# Fitting a nanobody to the helical face of an Mrr domain protein

A glutamate stands out on this helical surface, a negative charge among prolines, alanines and glycines. The target is a restriction endonuclease type IV Mrr domain-containing protein, possibly just one domain of it, and the binder is a nanobody. Every structure and outcome here comes from prediction rather than measurement.

Target sequence: MADREKIKAFVQDVLGCGCAEEVFKVIELRHKRKGDVKYDRINIGNRLLVYVLRADDPAFIGEELPGMLSEGLKERDSGGFNRFRLVLATGVPSAGVAATNAYKATGLADDRLFLHVVHPAQIKF

Starting nanobody: QVQLQESGGGLVQAGGSLRLSCAGSGRTFSLMAMAWFRQAPGKEREFVSSIVWRSGFTVYRDSVKGRFTIARDNAANAVYLQMNSLKPEDTAVYYCAAVDRRSYDLYWGQGTQVTVSS

Predicted complex (target, then binder):
Amino acid sequence: MADREKIKAFVQDVLGCGCAEEVFKVIELRHKRKGDVKYDRINIGNRLLVYVLRADDPAFIGEELPGMLSEGLKERDSGGFNRFRLVLATGVPSAGVAATNAYKATGLADDRLFLHVVHPAQIKF
Amino acid sequence: QVQLQESGGGLVQAGGSLRLSCAGSGRTFSLMAMAWFRQAPGKEREFVSSIVWRSGFTVYRDSVKGRFTIARDNAANAVYLQMNSLKPEDTAVYYCAAVDRRSYDLYWGQGTQVTVSS
Repeated sequence: MADREKIKAFVQDVLGCGCAEEVFKVIELRHKRKGDVKYDRINIGNRLLVYVLRADDPAFIGEELPGMLSEGLKERDSGGFNRFRLVLATGVPSAGVAATNAYKATGLADDRLFLHVVHPAQIKF
Repeated sequence: QVQLQESGGGLVQAGGSLRLSCAGSGRTFSLMAMAWFRQAPGKEREFVSSIVWRSGFTVYRDSVKGRFTIARDNAANAVYLQMNSLKPEDTAVYYCAAVDRRSYDLYWGQGTQVTVSS
């Protein structure tokens, strides 16, 4: 229950979502895994899909991020979500560099996909 | 320091094929990912294809899927783009890009011209 308000605050304040208040009536969090990658799957109002990855190893992130982006894009499109946001939570600067450059090199970007690199302290849930 | 060199460009008739190559020249260079982009005159640079080096995970721009194949050659430390069923709209300068495994920096080649005549 406390997690709902923390998730909403994160989406609004850290991710910058301008979602209407009624969209936040649905907030679902699931802890998921794809192979060796653990992530939180967040559904906001059946309109915003968010994956949160917590990882510090730049090689792991650079190698696994393209697959995670592809997974989220597939779910966004098949599930009817308007946007997909992939969040990498790391305190390691080189992990952020690896994520950003892997993202640029994958060609998966479109105008409804966003990569966020945030510090773990910005996530309260 | 990593330098990327493309080769294999040229003039080809529509329906023909070309194979582009891209290799890095640094001895300590290790590949995490490589990609092909292209830019036609007066247009923005656009993604063509990419490959994650270790896993082999590939991505293709929709308009080239089924016609182009990206492949790696571990022995040559190189990536190739096999371009089949070429169309005049494939005419562009093709650029190689790579993410280095050691620094995670993104590097660009100087480009190779591909011209497809009707």

Numbering runs sequentially along each chain, without an antibody scheme. Residues belong to the binder unless marked as the target's. Each variant is made from, and compared with, the parent sequence, meaning the best design so far.

## CDR2 and CDR3 across the helices

What follows from A35I+V52R+V59M+L106Q?

Prediction: Computed binding drops sharply, and no reliable pose emerges. In the parent sequence, V52 and V59 of CDR2 rest on target P66 and L108 respectively, while A35 grazes target A105. A long, charged arginine may suit the proline poorly, but its effect is not isolated.

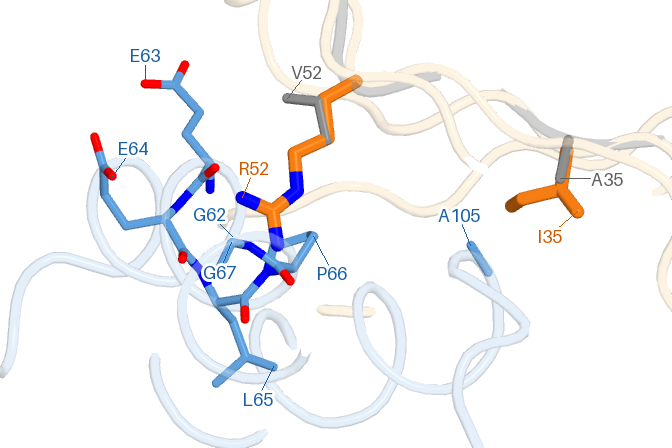
V52R and A35I overlaid on the parent pose near target P66 and A105, with old side chains gray, new ones orange and target residues blue. In every panel, a dashed line is a polar contact in that particular model; only those that persist from model to model count as bonds in the text.

How does F57Y+L106V fare?

Prediction: The modelled interaction gets much weaker. F57 originally lies against target P66, G67 and S70, and L106 of CDR3 against target N101 and K104. The added hydroxyl or the shorter valine could be responsible, as the variant cannot be placed confidently.

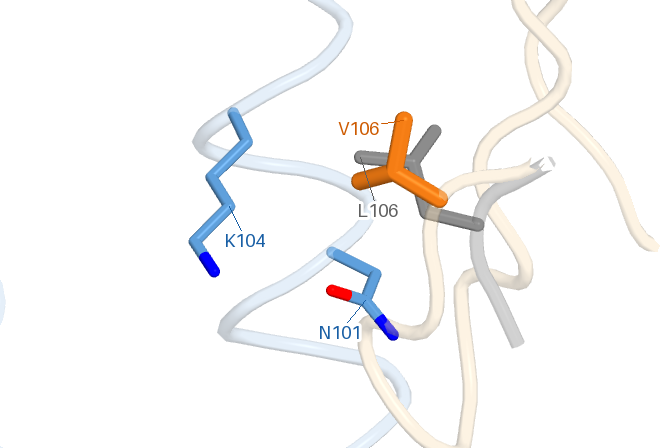
L106V overlaid on the parent pose beside target N101 and K104.

What does M32N+S50N+Y104F+D105L do?

Prediction: It is computed to be strongly unfavorable. N32 gains a hydrogen bond to the backbone of target G62, but position 50 loses its bond to the backbone of target T106. F104 trades target S94 for A59, and the salt bridge from R54 to target E63 disappears. The polar losses plausibly outweigh the gain.

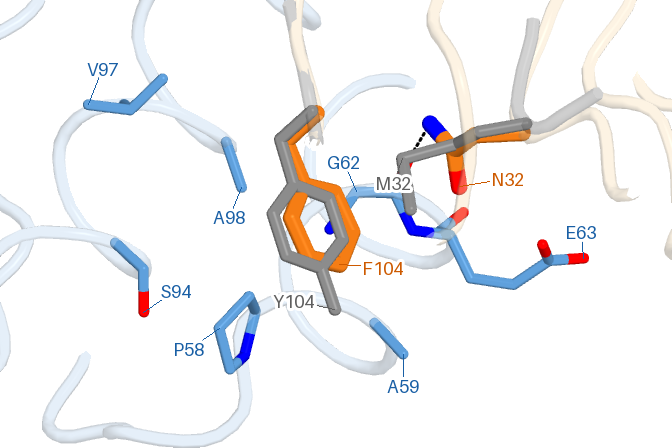
Y104F and M32N near target P58, A59, G62 and S94.

What is the effect of V52I+L106M?

Prediction: Computed binding goes far down, leaving no dependable pose. Both side chains stay hydrophobic, which suggests that shape matters against target P66, against target N101 and K104, or at both sites.

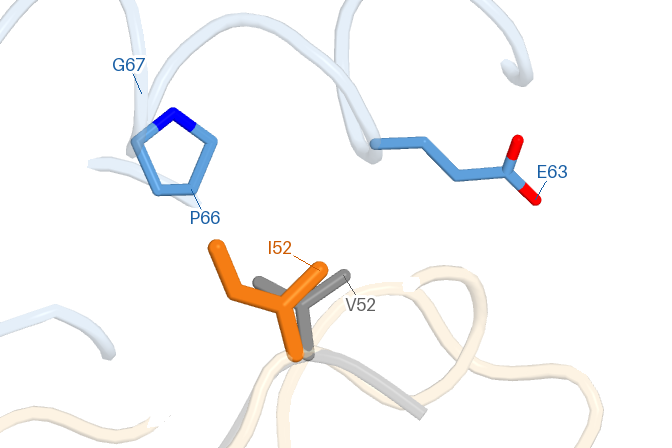
V52I overlaid on the parent pose near target E63, P66 and G67.

What happens with R54G+F57Y+Y104W+D105N?

Prediction: The modelled interaction weakens greatly, and the binder's placement is uncertain. Glycine cannot replace the salt bridge from R54 to target E63, and tryptophan may fit poorly where Y104 meets target P58, S94 and A98.

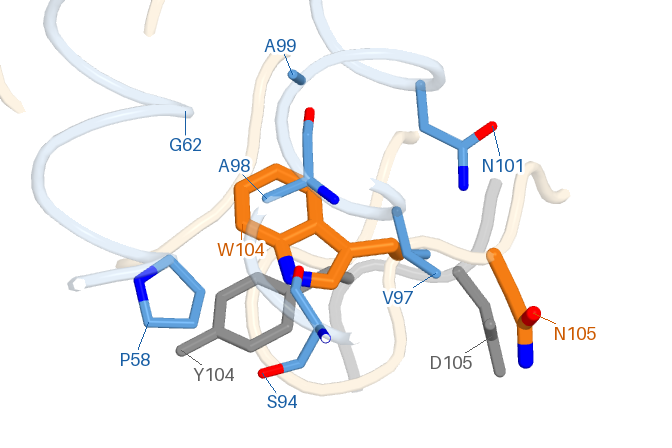
Y104W and D105N overlaid on the parent pose near target P58, A98 and N101.

## CDR1 and its neighboring loops

What follows from A33I+D100G?

Prediction: Computed binding goes up. A33 of CDR1 has no lasting contact, whereas I33 reaches target A102, and Y104 now also meets target A59. Isoleucine may fill a hydrophobic gap. Position 100 has no steady contact before or after, though glycine could help CDR3 settle. Both substitutions enter the parent sequence.

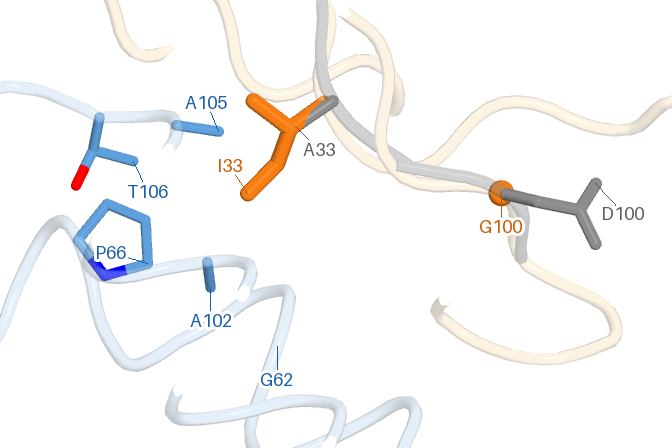
A33I and D100G with target P66, A102 and A105.

How does V52W+R101S+S103I+Y104F fare?

Prediction: It is computed to be highly unfavorable. W52 adds a hydrogen bond to the backbone of target G62, and F104 keeps the tyrosine's contacts. However, S101 gives up the salt bridge to target E63, and F57 leaves target G67. The new contacts apparently cannot repay those losses.

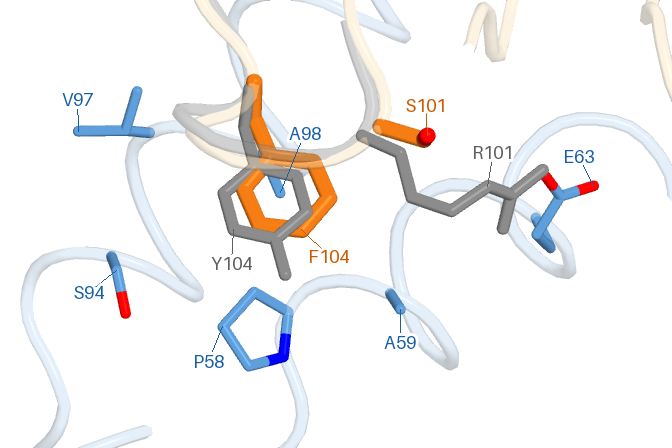
Y104F and R101S near target P58, E63 and A98.

What does V59P+V99T+Y104S+L106I do?

Prediction: Computed binding falls steeply, with no trustworthy pose. Serine removes the ring that covers target P58, A59 and A98. Proline may distort the strand facing target L108, while the other substitutions alter side chains that meet target N101.

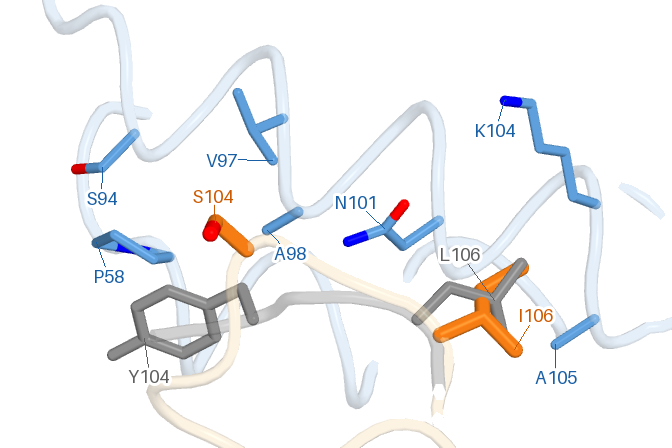
Y104S and L106I near target P58, A98, N101 and K104.

What is the effect of I33A+S55T+F57Y+G100D?

Prediction: The modelled interaction becomes far weaker, and its geometry is unresolved. Positions 33 and 100 revert, removing the isoleucine that reaches target A102. That probably contributes, as may the altered ring over target P66.

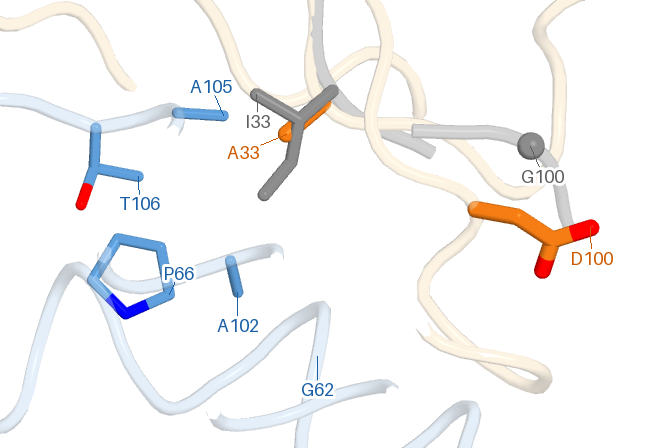
I33A and G100D overlaid on the parent pose with target A102 and A105.

What happens with I33F+R101Y?

Prediction: Computed binding goes down. F33 contacts target P66, A105 and T106 instead of A102, and L106 loses target K104. Y101 replaces the salt bridge to target E63 with a hydrogen bond. The ring at 33 may be too bulky, or neutral tyrosine a poorer partner for glutamate.

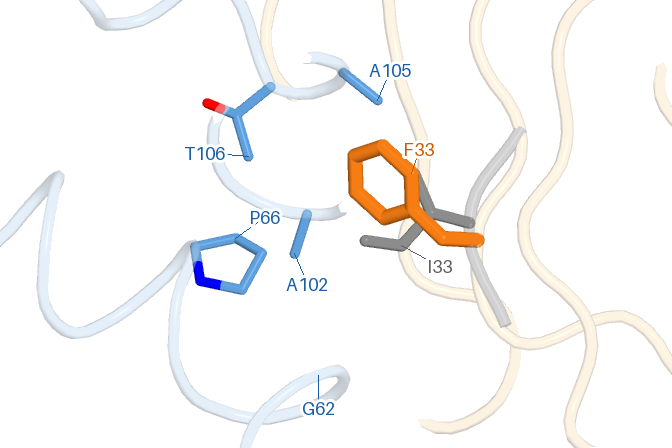
I33F among target P66, A102, A105 and T106.

## CDR3 and the surrounding contacts

What follows from S50I+V52L+Y104R+L106T?

Prediction: The set is computed to be very unfavorable, and no convincing pose forms. Isoleucine lacks the hydroxyl with which S50 can bond to the backbone of target T106, and arginine brings charge to a position facing nonpolar target P58, A59 and A98. Either could contribute.

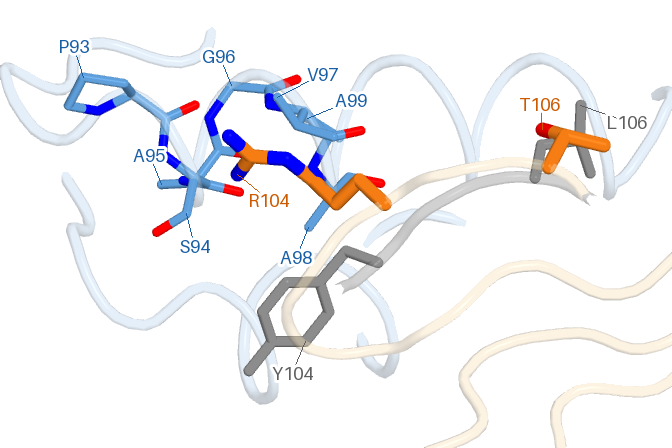
Y104R and L106T overlaid on the parent pose near target S94, V97 and A98.

How does M32F+R101K+S103D+Y104S fare?

Prediction: Computed binding declines sharply. F32 adds contact with target E63, but K101 only grazes that glutamate, losing the salt bridge. S104 keeps the backbone hydrogen bond to target N101 while losing target P58 and A59. Positive charge alone may be insufficient at 101.

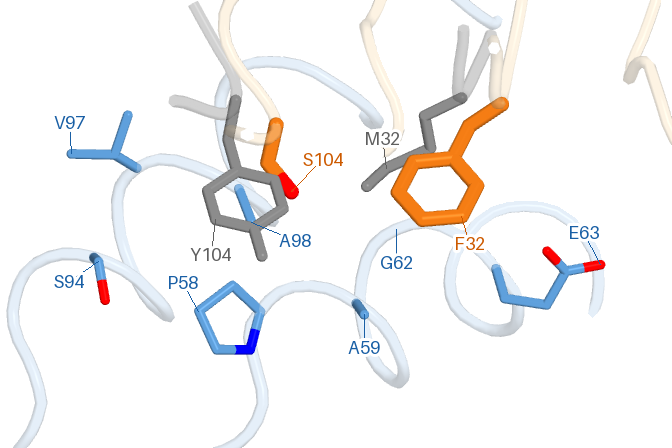
Y104S and M32F near target P58, A59, E63 and A98.

What does I33M+Y104N+D105M+L106Q do?

Prediction: The modelled interaction gets much weaker. Polar amides replace the ring over target P58 and the leucine against target N101 and K104. Lost hydrophobic packing is a reasonable guess, with no reliable pose to confirm it.

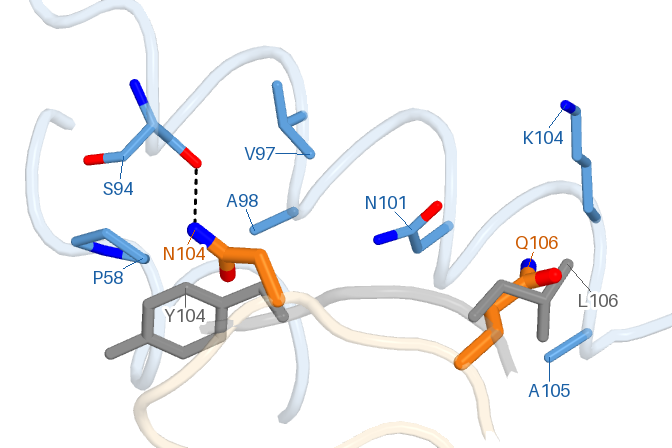
Y104N and L106Q near target P58, N101 and K104.

What is the effect of M32L+W53I+S103D+D105G?

Prediction: The modelled interaction gets stronger. L32 keeps target A59 and exchanges target G62 for E63. Position 53 still has no lasting contact, D103 only brushes target V97, and G105 grazes target N101. These small shifts do not explain the gain. All four substitutions join the parent sequence.

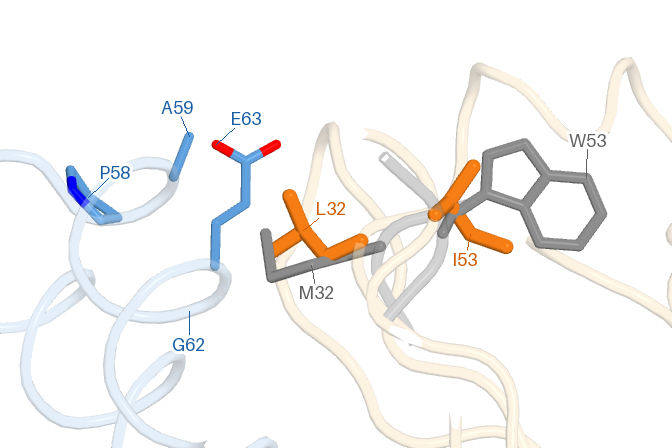
M32L and W53I with target A59, G62 and E63.

What happens with I33L+S50R+D103F+Y104K?

Prediction: Computed binding goes far down, and the pose is uncertain. Arginine may crowd target A105 and T106, which the small S50 just touches, while lysine offers no flat ring to target P58 and A98.

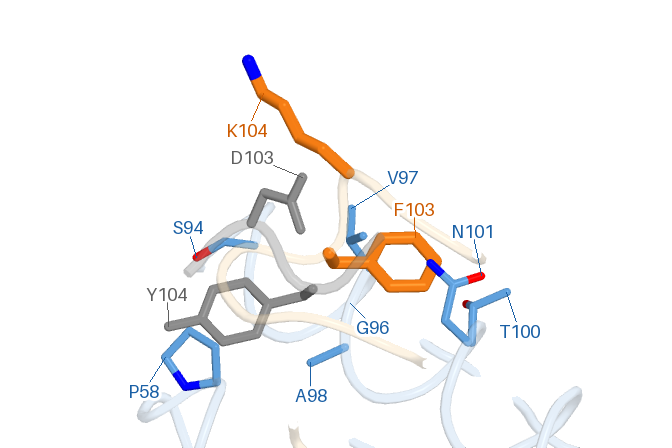
Y104K and D103F overlaid on the parent pose near target P58, V97 and A98.

How does F57Y+Y104R fare?

Prediction: The pair is computed to be strongly unfavorable. Y57 gains a hydrogen bond to target S70 but loses target G67, and R104 keeps the tyrosine's contacts except target S94. The contacts hardly explain so large a drop, though placing a charge on a nonpolar patch might.

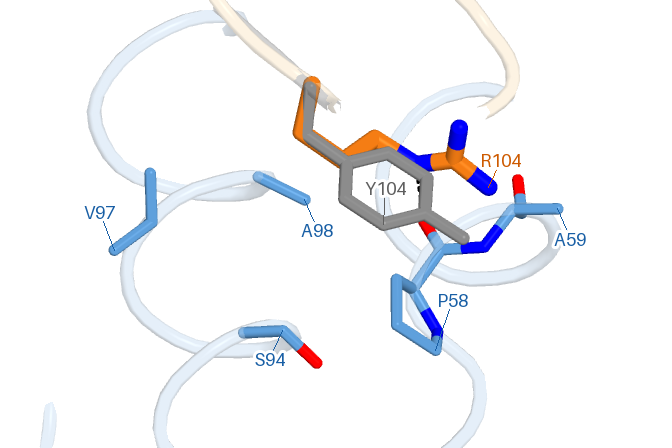
Y104R beside target P58, A59, S94 and A98.

What follows from V52L+Y104T?

Prediction: The modelled interaction weakens greatly. L52 loses target E63, and T104 loses target A59 and S94. F57 also leaves target P66, although S50 regains its bond to target T106. The changed shapes may shift packing across the interface.

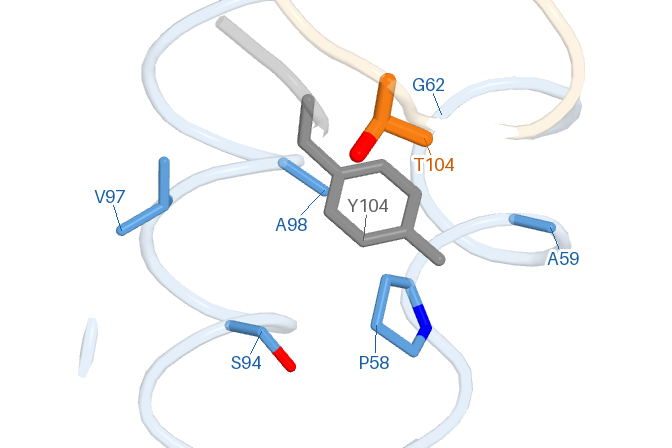
Y104T beside target P58, A59, S94 and A98.

## The whole interface

The best design carries M32L+A33I+W53I+D100G+S103D+D105G. Its computed binding is far above that of the start, and its interface is predicted with confidence.

Final nanobody: QVQLQESGGGLVQAGGSLRLSCAGSGRTFSLLIMAWFRQAPGKEREFVSSIVIRSGFTVYRDSVKGRFTIARDNAANAVYLQMNSLKPEDTAVYYCAAVGRRDYGLYWGQGTQVTVSS

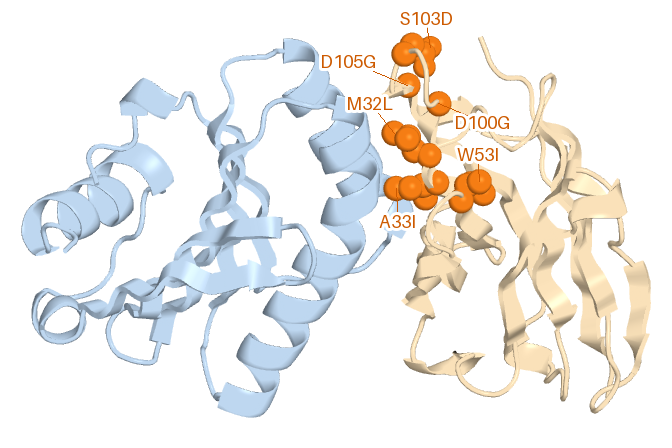
The final complex, with the target pale blue, the binder pale orange and side chains that differ from the start as orange spheres.

The predictions favor arginines at 54 and 101, both paired with target E63, amid closely fitted hydrophobic side chains. Medium aliphatic residues suit CDR1, with L32 on target A59 and I33 on target A102. V52 and F57 cover target P66, while F37, F47 and V59 line the stretch from target A105 to L108. In CDR3, Y104 spans target P58, A59, S94 and A98 and bonds through its backbone to target N101, which V99 and L106 also contact.

The predictions disfavor variants that remove either arginine, enlarge S50 or V52, put an aromatic ring at 33, add a hydroxyl to F57, or replace Y104 or L106. Because substitutions always come in groups here, each of these single-position preferences remains an inference.